The target is a ParB-like nuclease domain-containing protein.

Target sequence: MAERKINTEIWLKNPRHSNYPAAADYLDLLLPRSRVQKIVAELKKEKTVLKKAKDILRASQLPLLPPENIHVKENIAKVKSGKKLSPVLLVRSERLIIADGYHRVCSIYYLSEDFDIPCRITDNR

Starting nanobody, numbered sequentially along its chain: QVQLVESGGGLVQTGGSLRLSCAASGRTFSEYDMGWFRQAPGKEREFVSSIFAGNGITFYANSVKGRFTISRDNAKNTVYLQMNSLKAEDTAVYYCAAEKSGGGLFDIPSNYDYWGQGTQVTVSS

In silico complex, binder last:
Amino acid sequence: MAERKINTEIWLKNPRHSNYPAAADYLDLLLPRSRVQKIVAELKKEKTVLKKAKDILRASQLPLLPPENIHVKENIAKVKSGKKLSPVLLVRSERLIIADGYHRVCSIYYLSEDFDIPCRITDNR
Amino acid sequence: QVQLVESGGGLVQTGGSLRLSCAASGRTFSEYDMGWFRQAPGKEREFVSSIFAGNGITFYANSVKGRFTISRDNAKNTVYLQMNSLKAEDTAVYYCAAEKSGGGLFDIPSNYDYWGQGTQVTVSS
């Protein structure tokens, strides 16, 4: 079987630098700052892996945002226009935390629940 | 304003092939997502295939995957549907549709602003 690869027509190969501060800002609501700093540093070191949109939503227990959500629409429009989305940042905890990219996951789900999403994943430690 | 004219329909035996064309008039064809839909007598119009404007990513209904191929030629303002391995259940009027590329879902007929007149495809044993 062929190995799955990042769809570079949809995705950047690596997360944008700005995604890490955005992930840190969100994680600060959940975890102590020293823990957040370690997690973000580990995310920067992780290799990008592929996870299906449906699996990310199920593991996070977050709802699928409606297609009318302005950010979901903006991401769908971005993909349709040939602009690329940034890979998603994930943290394993009691449930999967989407530290950055929740709207992007929902947007791709509407294209196909089985589409692969490039992610970087680390543990909550 | 966009006008769409389908051609290439006809009578074909099971297992045969047809190529549908949809010629678009109007400016900025390259900015439109294009779709093919079909409607059999007494049934609702159903999604067949679509192709995005910016990156050319394609989607297919499960019933046609592996048998049909959508493509577009922006220089000729034309979208094509290559239909192979035709079956009796493929018998329908096939419609070309266009939506200015944006955040809408690709498989919902009401999201498409412009429609062709349709071309009949009949598959006989």

Every structure and outcome here is computed, so each verdict reflects a prediction and not a laboratory measurement.

The first trial makes the replacement F52M in the binder's CDR2, where Phe52 rests against target Lys80 and Leu111. The result is a large predicted loss, and the starting sequence remains the working design. The variant cannot be placed reliably on the target. Methionine is also hydrophobic, but its flexible chain probably cannot stand in for a broad, rigid ring.

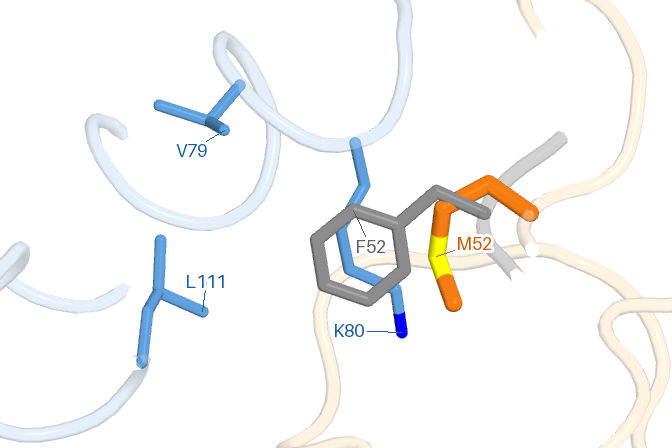
F52M near Val79, Lys80 and Leu111, with the old side chain in gray, the new one in orange and target residues in blue. Throughout, dashed lines are the polar contacts of just the one model drawn; the text goes by what most predictions agree on, which may be fewer bonds.

In CDR3, L105A shortens a leucine that lies against target Pro67 and Tyr110. A large predicted loss follows, with no dependable model of the complex. Proline and tyrosine rings offer nonpolar surfaces that alanine's methyl group is probably too short to cover.

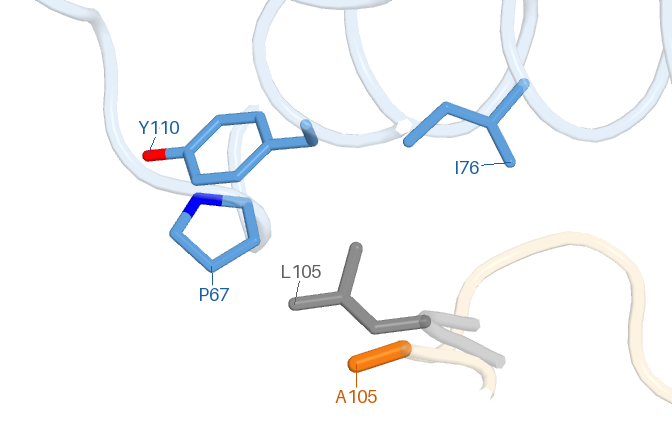
L105A overlaid on the working design's pose, beside target Pro67, Ile76 and Tyr110.

I57L alters a CDR2 isoleucine in contact with target Ile10. It brings a predicted gain and enters the working design. Leu57 meets the same partner, so the contacts alone do not explain the improvement; moving the branch one carbon outward may allow a more comfortable fit.

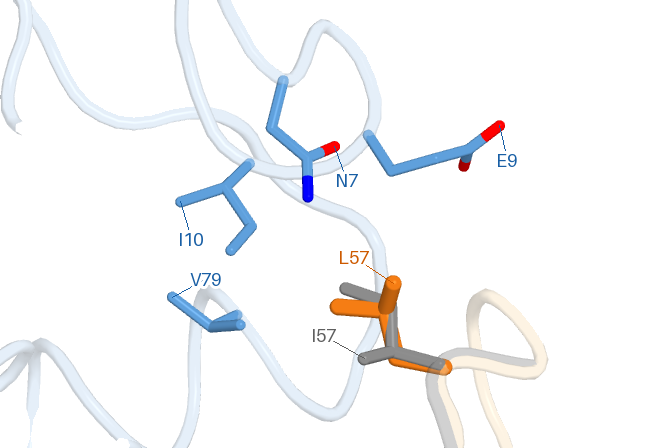
I57L with target Asn7, Glu9, Ile10 and Val79.

S101N replaces a CDR3 serine that only grazes target Lys80. This is a predicted gain, and it is carried forward. Asn101 settles against target Ser81, while binder Asp33 loses its salt bridge to Lys80. The longer polar side chain may reach the target helix more easily, though its contribution cannot be separated from the rearrangement nearby.

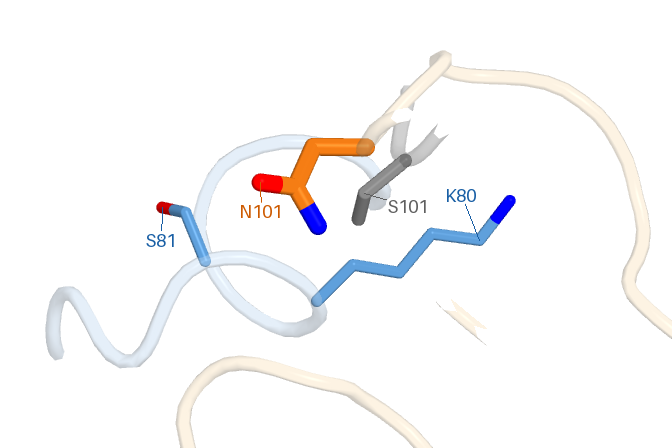
S101N beside target Lys80 and Ser81.

L57M exchanges the binder leucine that now touches target Ile10. The prediction is essentially unchanged, so leucine stays. Met57 keeps the Ile10 contact and also reaches target Phe115. The added contact may be offset by the cost of ordering a more flexible chain.

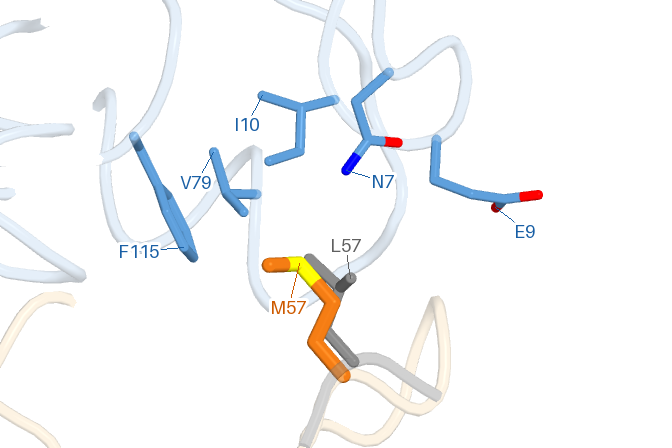
L57M among target Asn7, Glu9, Ile10, Val79 and Phe115.

In CDR1, D33N neutralizes an aspartate that still lies against target Lys80, though without its former salt bridge. The working design takes up this replacement after a predicted gain. Asn33 also lies against Lys80. Plausibly, a carboxylate without a close ionic partner is costly to withdraw from water, and an amide fills the same space more cheaply.

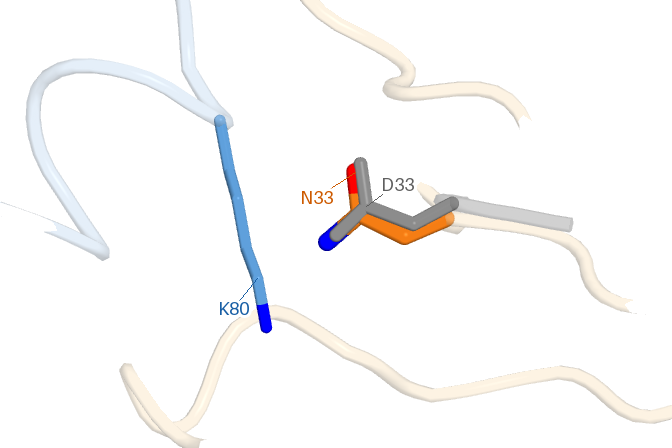
D33N next to target Lys80.

G104W puts tryptophan in place of a CDR3 glycine whose backbone forms a hydrogen bond with target Lys80. The trial ends in a predicted loss. The bond survives and Trp104 adds contact with target Lys73, so the contacts give no obvious cause. The bulky ring may restrict a loop that benefits from glycine's freedom.

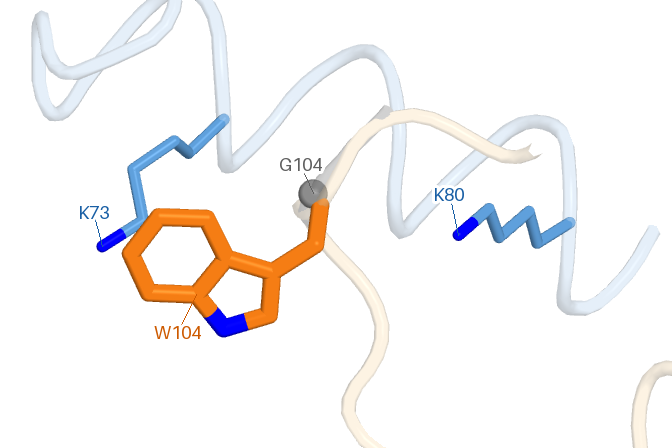
G104W with target Lys73 and Lys80.

E99K reverses the charge of a CDR3 glutamate that, in the working design, forms a salt bridge with target Lys80. The predicted loss is large, and no trustworthy binding arrangement emerges. The likely cause is that an attraction to Lys80 becomes a repulsion between two positive charges.

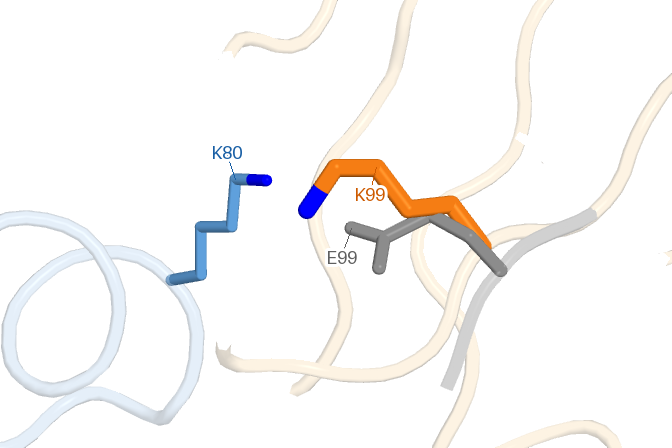
E99K superimposed on the working design's pose, near target Lys80.

F106S substitutes serine for a CDR3 phenylalanine that leans on target Leu111. It produces a large predicted loss. Ser106 makes no persistent contact with the target, presumably because a short, polar side chain can neither reach nor complement the leucine's hydrocarbon surface.

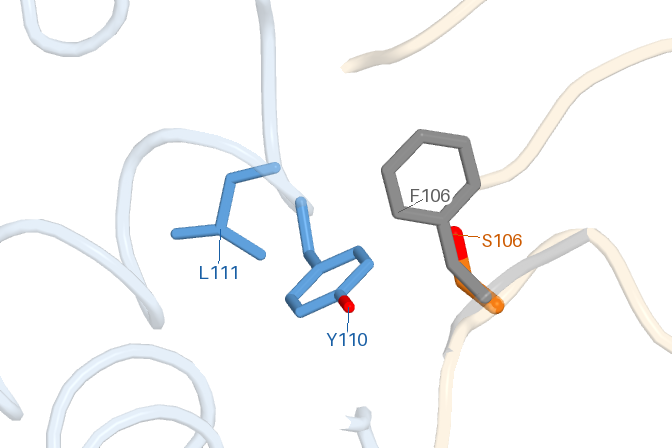
F106S near target Tyr110 and Leu111.

G54E adds an acidic side chain at a CDR2 glycine whose backbone is hydrogen-bonded to that of target Lys80. A predicted loss results. Glu54 lies against target Ser81 and Gly82, and the backbone bond is gone. Binder Asn33 loses contact with Lys80 and binder Phe52 with target Val79, while binder Asn101 regains a Ser81 contact that has lapsed in the working design. Glutamate's bulk or charge may be hard to accommodate at the end of the target helix.

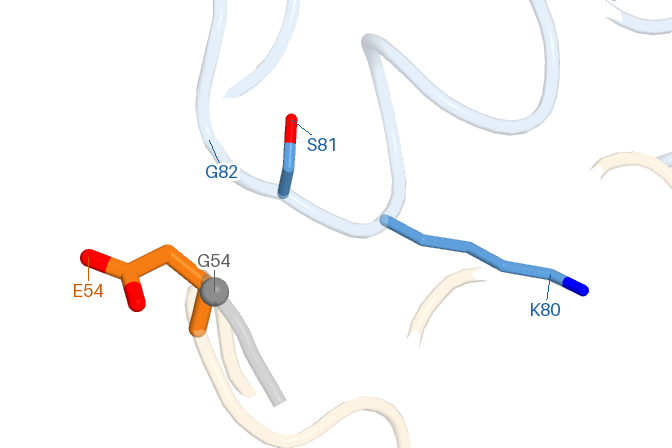
G54E beside target Lys80, Ser81 and Gly82.

F59I changes the CDR2 phenylalanine that spans target Leu111 and Phe115. Here the prediction is a large loss. Ile59 only brushes Leu111 and no longer meets Phe115, and binder Phe52 parts from target Val79. Hydrophobicity alone seems insufficient where a ring's reach and flat face link two target side chains.

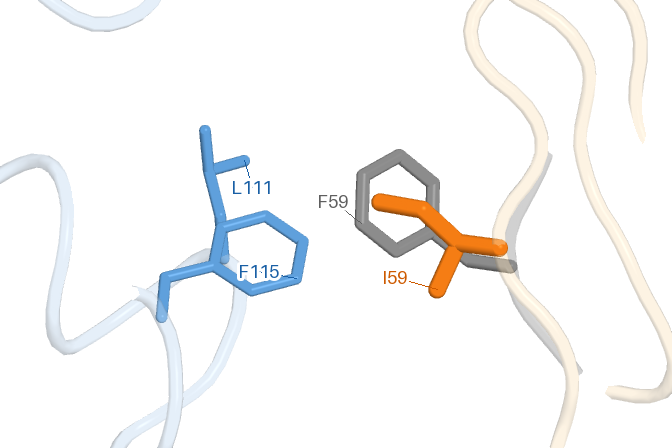
F59I with target Leu111 and Phe115.

L105G removes the binder side chain that covers target Pro67 and Tyr110. The design suffers a large predicted loss. Gly105 has neither contact and makes only a glancing approach to target Lys80. Glycine may loosen the loop, but the similar outcome with alanine points to missing nonpolar bulk as the shared cause.

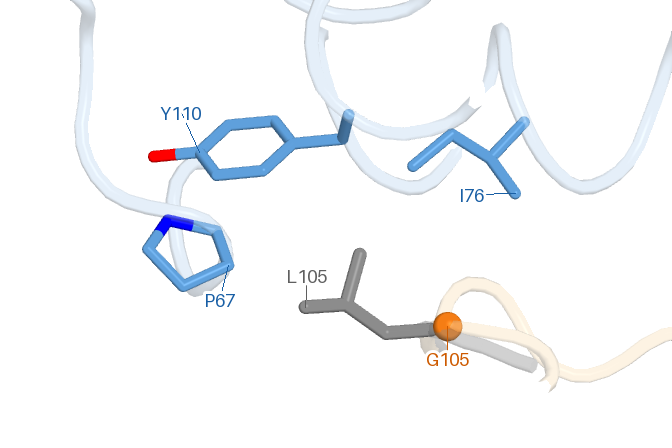
L105G near target Pro67, Ile76 and Tyr110.

G54A adds a methyl group to the CDR2 glycine that bonds to the backbone of target Lys80. There is no appreciable predicted change, and glycine is retained. Ala54 touches target Ser81, the backbone bond disappears, and binder Asn33, Phe52 and Asn101 shift their contacts as they do with glutamate. Since both variants share these changes, glutamate's penalty more likely comes from its own size or charge than from the missing bond.

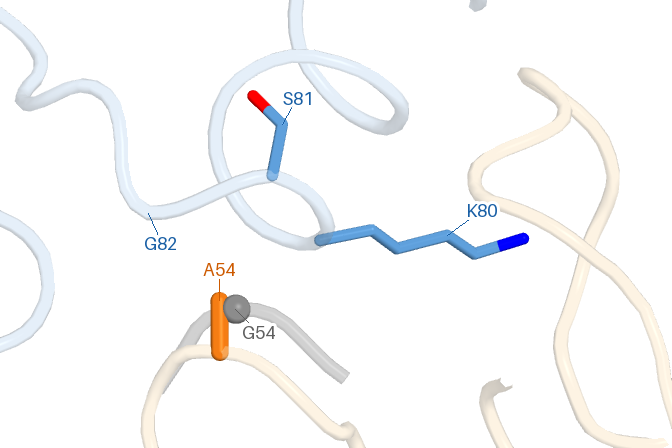
G54A beside target Lys80, Ser81 and Gly82.

F52D introduces aspartate where the binder's ring sits against target Val79, Lys80 and Leu111. This gives a large predicted loss and leaves the binder's placement uncertain. Although aspartate could in principle pair with lysine, this result and that of methionine suggest a site suited to an aromatic face, which can lie along lysine's hydrocarbon stem.

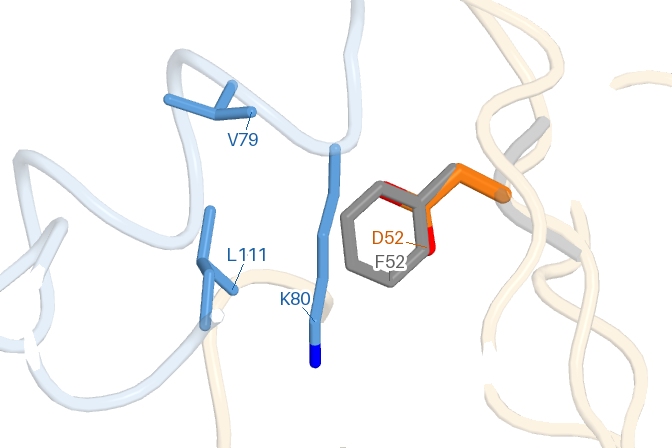
F52D overlaid on the working design's pose, with target Val79, Lys80 and Leu111.

F106I places isoleucine at the CDR3 position where phenylalanine meets target Leu111. The outcome is a predicted loss, milder than with serine. Ile106 just skims target Lys80 and Leu111, while binder Asn101 recovers contact with target Ser81. A branched hydrocarbon appears to do part of the ring's job.

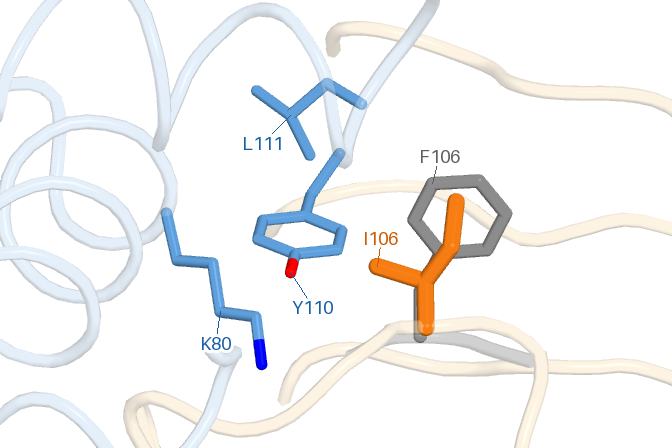
F106I near target Lys80, Tyr110 and Leu111.

The best design overall carries D33N, I57L and S101N. Together they give a large predicted gain over the start, with a confidently modelled interface.

Final sequence: QVQLVESGGGLVQTGGSLRLSCAASGRTFSEYNMGWFRQAPGKEREFVSSIFAGNGLTFYANSVKGRFTISRDNAKNTVYLQMNSLKAEDTAVYYCAAEKNGGGLFDIPSNYDYWGQGTQVTVSS

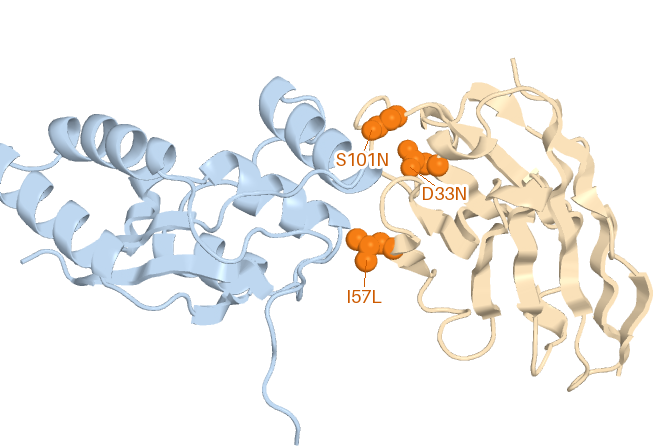
The final complex, with the target in pale blue, the binder in pale orange and the side chains changed by D33N, I57L and S101N as orange spheres.

The predictions favor a binder that surrounds target Lys80 and covers the nonpolar surfaces nearby. That lysine takes a salt bridge from binder Glu99, hydrogen bonds from the backbones of Gly54 and Gly104, and contact from a neutral Asn33. Binder Asn55, never varied, touches target Glu9 and bonds to the backbone of Val79. Asparagine is preferred to serine at binder position 101, although its Ser81 contact does not persist in the final model.

For nonpolar coverage, the predictions favor aromatic rings at binder positions 52, 59 and 106, gathered around target Leu111, and leucine's bulk at 105 against target Pro67 and Tyr110. Leucine or methionine at 57 suits target Ile10, and alanine is tolerated at 54. They disfavor trading the rings for smaller or more flexible groups, trimming Leu105, and placing a positive charge at 99, glutamate at 54 or tryptophan at 104.